Designing a minibinder against a Roadblock/LAMTOR2 domain

The target is a Roadblock/LAMTOR2 domain-containing protein from Chloroflexota. The site is mostly helical, with small hydrophobic side chains, a histidine and a tyrosine bordered by charged residues.

Target sequence: MAQEYRSESLERTLKTLHIAAEGVKASVIVNVDGLLVAAFPPGNEENPHQNPTSSPQVAAMSATLIGLAERTLARLAQGEMQRLLIEGEEGVMIVYPAGRASLAVLAEKNARISHVLYATKRAAAEVMEILGS

The starting binder, 94 residues long: SSRLEKIEKDEKLQDKYDKKLQKLKELSAEGLKEEAEELLKEVKEDLENGSSSIVIFFKLVMLIVVLEKGKDRGISLDESEEEMKELKKEFDAQ

Here is the predicted structure of the unmutated complex.
Amino acid sequence: MAQEYRSESLERTLKTLHIAAEGVKASVIVNVDGLLVAAFPPGNEENPHQNPTSSPQVAAMSATLIGLAERTLARLAQGEMQRLLIEGEEGVMIVYPAGRASLAVLAEKNARISHVLYATKRAAAEVMEILGS
Amino acid sequence: SSRLEKIEKDEKLQDKYDKKLQKLKELSAEGLKEEAEELLKEVKEDLENGSSSIVIFFKLVMLIVVLEKGKDRGISLDESEEEMKELKKEFDAQ
């Protein structure tokens, strides 16, 4: 009951993000230990091409990037990380902290970045509410 | 860069709509139904009038949230959901 409630709520939060922001290809929620908590499209290990952000290697690299960004900001006295944005030639990876977890989103290069940022921020706030209480 | 300037302008509107989203979470079942109908009308008018795409986007997000909250409460909003999907498709095609 409790685990079913949480995981279903998190997947629905991710699905809503994909519906709201055109051009979102994949999203994943990872905890502080680098474990996948939820993914959309739903993770299935038989078809890893469906959700490239759910690979263990990408999750581990994302956790490392987040930690380094947080330490860098703290050393520079710039406060807590609000978001991380990595722009490549074929798309954009966006990460928002969500309390003790992080929400990572992969969007197409042609996506409307302000829409993706807002939808991701809103989803991260929901993740924080679901996991943080 | 122009990307950063666009993000900064949108943040003021985000705060406005974030506050509206919090109020939506407190609505009754009848209130959710009424809000969905009002948002559909507003989005349709904004699309016809060529309003700012970011404003239309925020209203569509509000509408999606209202429809999901209605489902959580067992309210059938099928007609509103179908109309939202049509308006969203029109918006995304712009």

All structures and binding effects described here are computed, and none has been measured.

The first mutant combines Ile54Leu, Ile64Glu and Phe91Ser. The binder's Ile54 grazes target Ser114 and His115, Ile64 rests on target Ala20, and Phe91 lies against target His115. The result is a large predicted loss, with no reliable binding arrangement. Replacing two hydrophobic contacts with polar groups is a plausible cause.

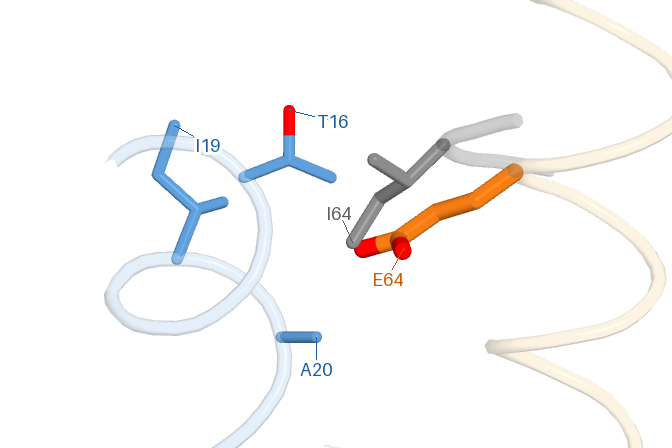
Ile64Glu, with the old side chain in gray, the new one in orange, and target Thr16, Ile19 and Ala20 in blue. In every panel, a dashed line is a polar contact in that particular model; the text counts only contacts that most of the models share.

Lys71Glu reverses a charge on binder helix 3 that makes no lasting contact with the target. Predicted binding is about the same. The glutamate also stays clear of the interface, which probably explains why.

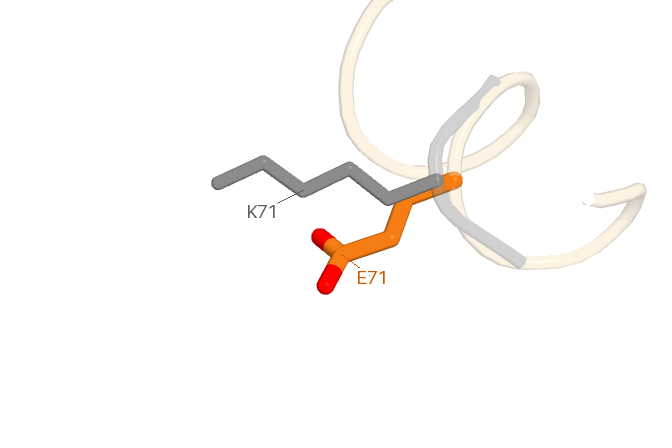
Lys71Glu, with no target residue close enough to draw.

Phe57Tyr, Ile64Val and Glu68His alter helix 3 where it meets target His115 and Tyr118, Ala20, and Thr16, respectively. A large predicted loss follows. The binder cannot be placed with confidence, so no new contacts show which substitution is responsible.

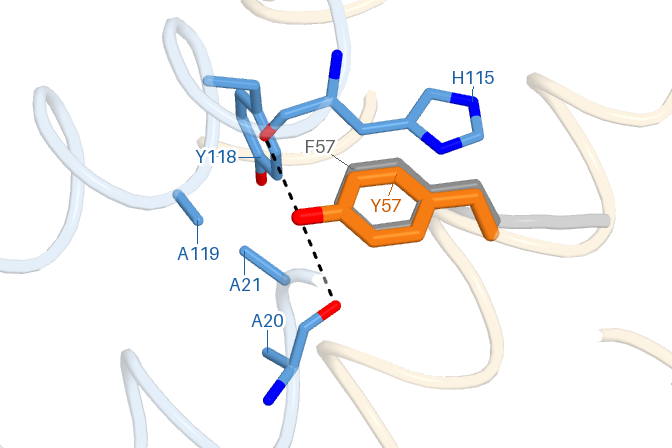
Phe57Tyr beside target Ala20, His115, Tyr118 and Ala119.

Leu4Trp enlarges a helix 1 residue that has no steady partner on the target. The prediction hardly moves. Tryptophan finds no partner either, although binder Arg3 slips off target Ile113.

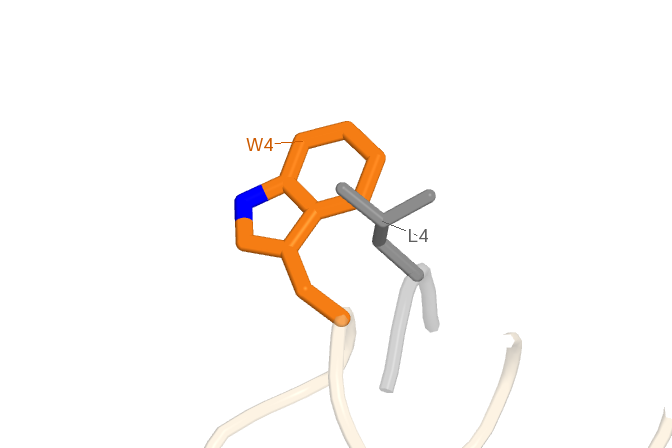
Leu4Trp, with no target residue within drawing range.

Leu21Ile changes a helix 1 residue lying against target Arg122, while Lys85Met changes an unengaged one on helix 4. Together they give a predicted gain, and both are carried forward. Ile21 keeps the contact, Met85 brushes target Ile19, and binder Asp18 now packs against target Tyr118, suggesting a snugger fit.

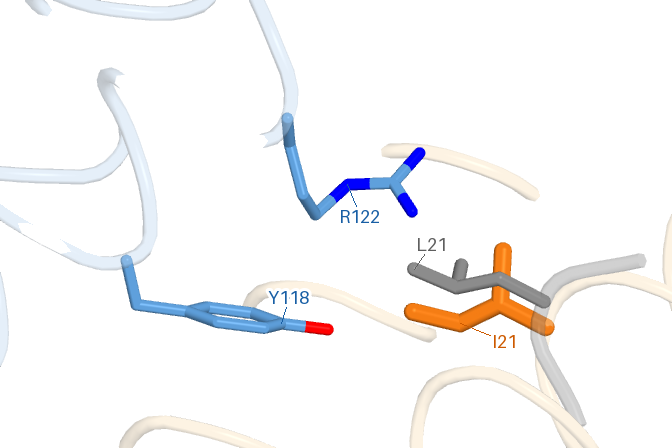
Leu21Ile near target Tyr118 and Arg122.

Next come Arg3Met, Val61Ala and Asp92Tyr. Binder Arg3 forms a salt bridge with target Glu87, Val61 touches target Tyr118, and Asp92 sits by the like-charged target Glu22. The predicted loss is large. Tyr92 adds a hydrogen bond to target His115, but the missing bridge to Glu87 and the smaller side chain against Tyr118 may outweigh it.

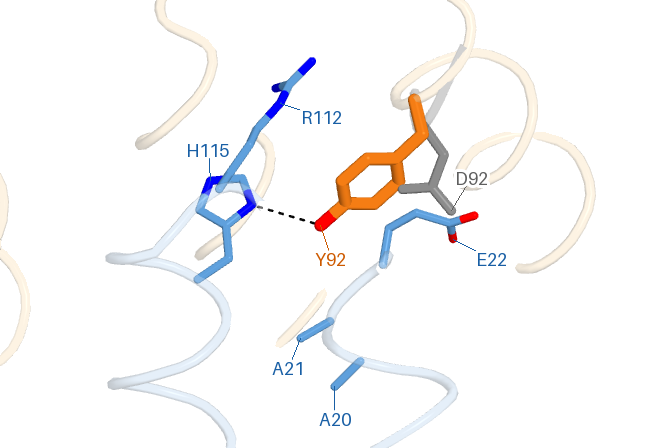
Asp92Tyr among target Glu22, Arg112 and His115.

Another mutant carries Lys6Gln, Phe58Leu and Glu68Asn. Binder Lys6 has no regular partner, Phe58 leans on target Tyr118, and Glu68 hydrogen-bonds to target Thr16 while lying near target Glu126. A predicted gain makes this the best design so far. Leu58 still meets the tyrosine, and Asn68 keeps the hydrogen bond without the negative charge, which may relieve repulsion.

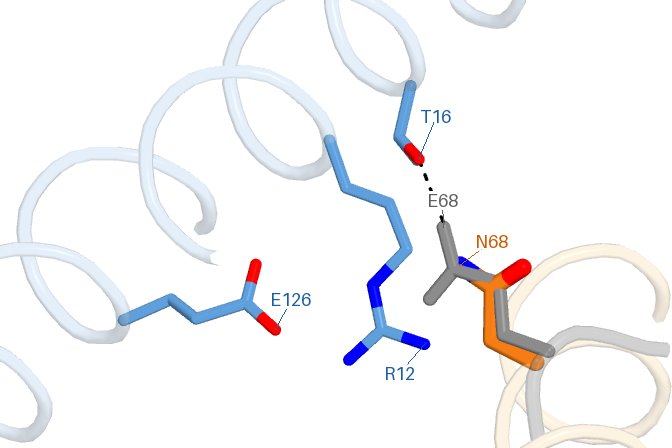
Glu68Asn with target Arg12, Thr16 and Glu126.

Arg3Tyr and Tyr17Leu replace the arginine paired with target Glu87 and a tyrosine that skims target Tyr118. This brings a predicted loss. Tyr3 lies against target Leu85 and Ile113, and Leu17 against target Tyr118, but this packing apparently cannot make up for the salt bridge and for binder Asp10's lost packing on target Ser114.

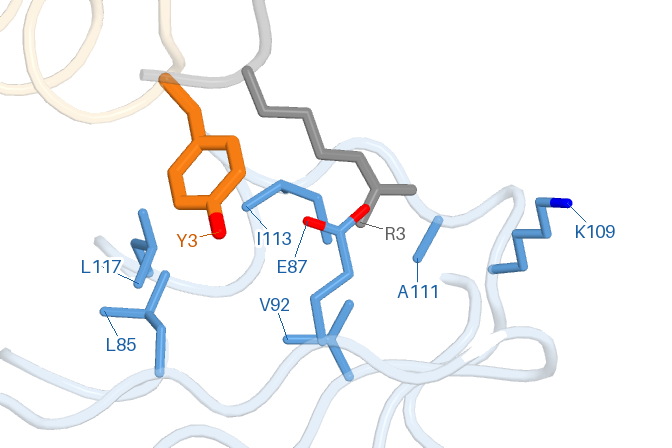
Arg3Tyr near target Leu85, Glu87 and Ile113.

Ile21Leu restores the starting residue against target Arg122. The outcome is a predicted loss. Leucine still touches that arginine, but binder Asp18 loses its salt bridge to it, so isoleucine may help hold the pair in position.

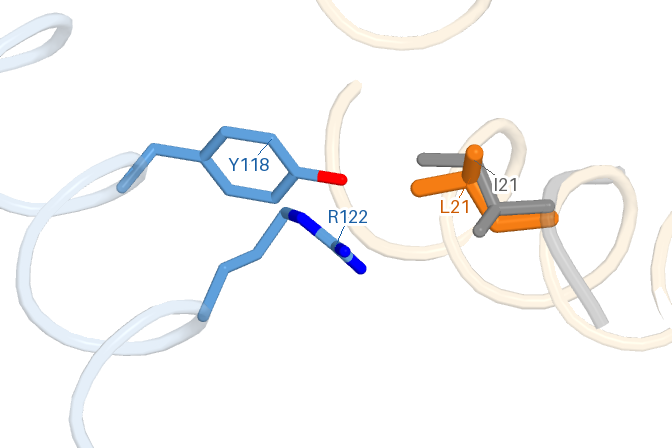
Ile21Leu beside target Tyr118 and Arg122.

Ile7Tyr, Phe57Lys and Asp92Arg change the binder's contacts with target Ile113 and Leu117, His115 and Tyr118, and Glu22, respectively. They produce a large predicted loss and no dependable model of the complex. One possible cause is the cost of burying lysine's charge where a phenyl ring sat.

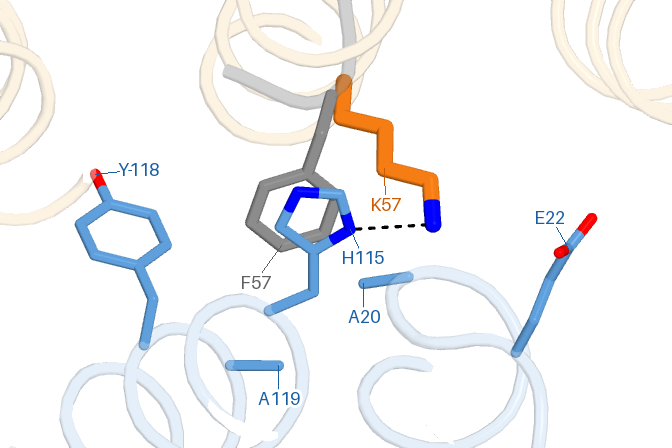
Phe57Lys with target Ala20, His115 and Tyr118.

Ile21Leu and Leu58Phe together restore two starting residues, at positions facing target Arg122 and Tyr118. Here the predicted loss is large. Both contacts persist, but binder Asp18 no longer packs against the tyrosine. Since Ile21Leu alone costs less, leucine appears to fit better than the bulkier phenylalanine at position 58.

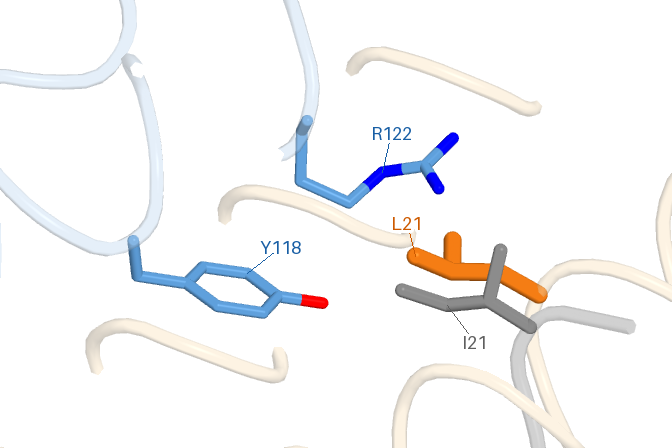
Ile21Leu facing target Tyr118 and Arg122.

Arg3Trp, Asp10Asn and Phe57His alter the salt bridge to target Glu87, a hydrogen bond to target Ser114, and the ring against target His115 and Tyr118. Predicted binding is essentially level, and the substitutions are not kept. Both polar links disappear, but Trp3 rests on target Leu85 and Ile113, His57 hydrogen-bonds to the backbone of target His115, and binder Val61 and Ile64 pack more widely. These changes may offset one another.

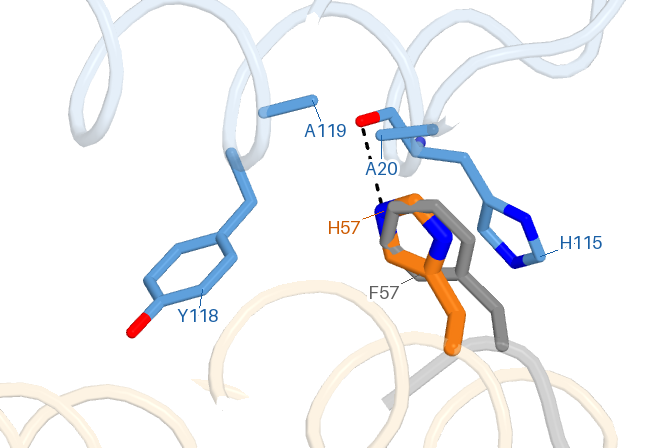
Phe57His among target Ala20, His115, Tyr118 and Ala119.

Tyr17Arg and Phe57Asp swap two binder rings for charges, one at the fringe of target Tyr118 and the other against target His115 and Tyr118. A large predicted loss results, without a trustworthy placement of the binder. Aspartate probably fills the phenylalanine's space poorly and is costly to shield from water.

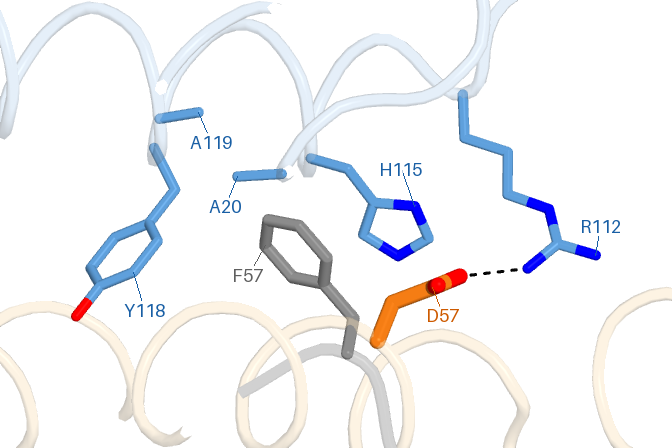
Phe57Asp near target Arg112, His115 and Tyr118.

Ile64Leu reshapes the side chain resting on target Ala20. It yields a predicted gain and joins the best design so far. Leu64 reaches target Thr16 and Ile19 as well as Ala20, and binder Asn68 now touches target Arg12. Moving the branch one carbon outward seems to cover this target helix more fully.

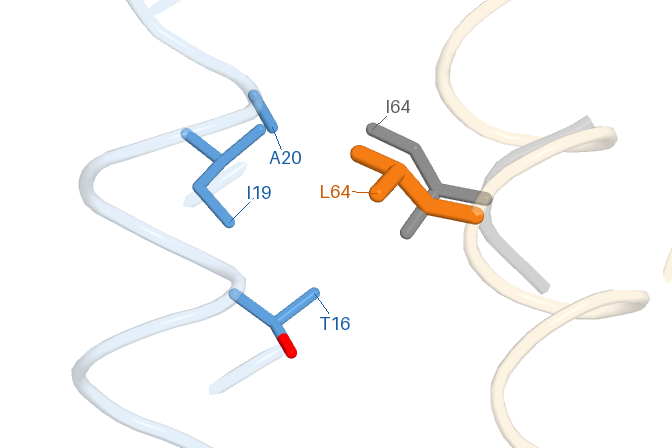
Ile64Leu beside target Thr16, Ile19 and Ala20.

Arg3His, Glu11Tyr and Phe57Gln arrive together. Binder Arg3 engages target Glu87, Ile113 and the Lys109 backbone, Glu11 just reaches target Arg83, and Phe57 meets target His115 and Tyr118. The mutant shows a large predicted loss. Neither His3 nor Tyr11 holds a contact, while Gln57 hydrogen-bonds to the target backbone at Ala20 and His115 but leaves target Tyr118. The new bonds seem too little compensation.

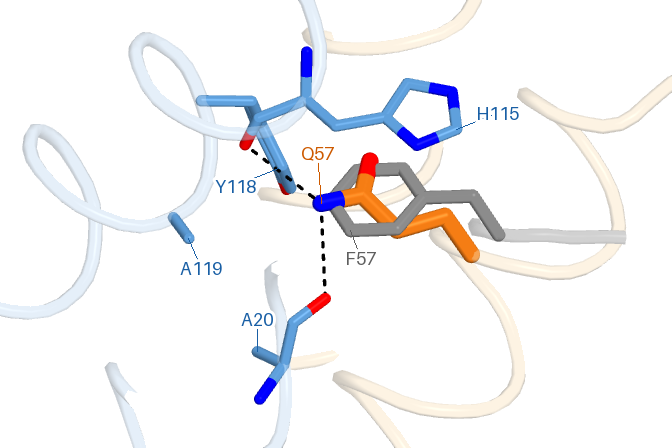
Phe57Gln with target Ala20, His115, Tyr118 and Ala119.

Phe57Ser removes the ring against target His115 and Tyr118, and Asn68Gln lengthens the residue touching target Arg12 and Thr16. The pair gives a large predicted loss, and no convincing complex emerges. Serine may leave a cavity, though its effect cannot be separated from the glutamine's.

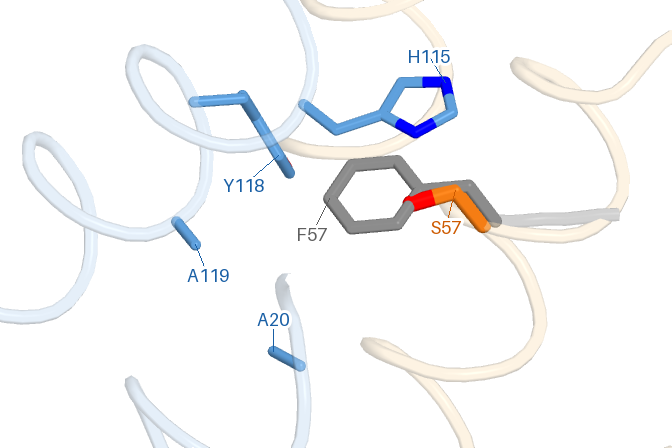
Phe57Ser near target Ala20, His115, Tyr118 and Ala119.

The best design overall carries Lys6Gln, Leu21Ile, Phe58Leu, Ile64Leu, Glu68Asn and Lys85Met. It shows a large predicted gain over the start, with a confidently modelled interface.

Its sequence: SSRLEQIEKDEKLQDKYDKKIQKLKELSAEGLKEEAEELLKEVKEDLENGSSSIVIFLKLVMLLVVLNKGKDRGISLDESEEEMMELKKEFDAQ

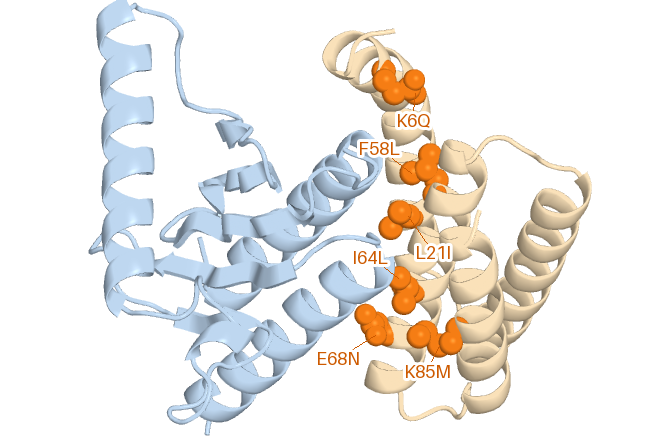
The final complex, with the target in pale blue, the binder in pale orange, and side chains that differ from the start as orange spheres.

The predictions favor a binder that fits hydrophobic side chains to two target patches. Around target His115 and Tyr118, these are Phe57, Leu58, Val61 and Phe91. Along target Thr16, Ile19 and Ala20, Leu64 does better than isoleucine, with Met85 alongside. The preference reverses at binder position 21, where isoleucine beats leucine against target Arg122, so shape matters even at equal size.

Around this core, the favored design has matched polar partners: Arg3 for target Glu87, Asp10 for target Ser114, Asp18 for target Tyr118 and Arg122, a neutral Asn68 for target Thr16, and Asp72 for target Arg12. The predictions argue against charged or small polar residues in the core, and no mutant that gives up Arg3 or Phe57 comes out ahead, though one with Trp3 and His57 holds level. Those cautions all rest on combined substitutions, so they are less certain than the preferences for Ile21 and Leu64.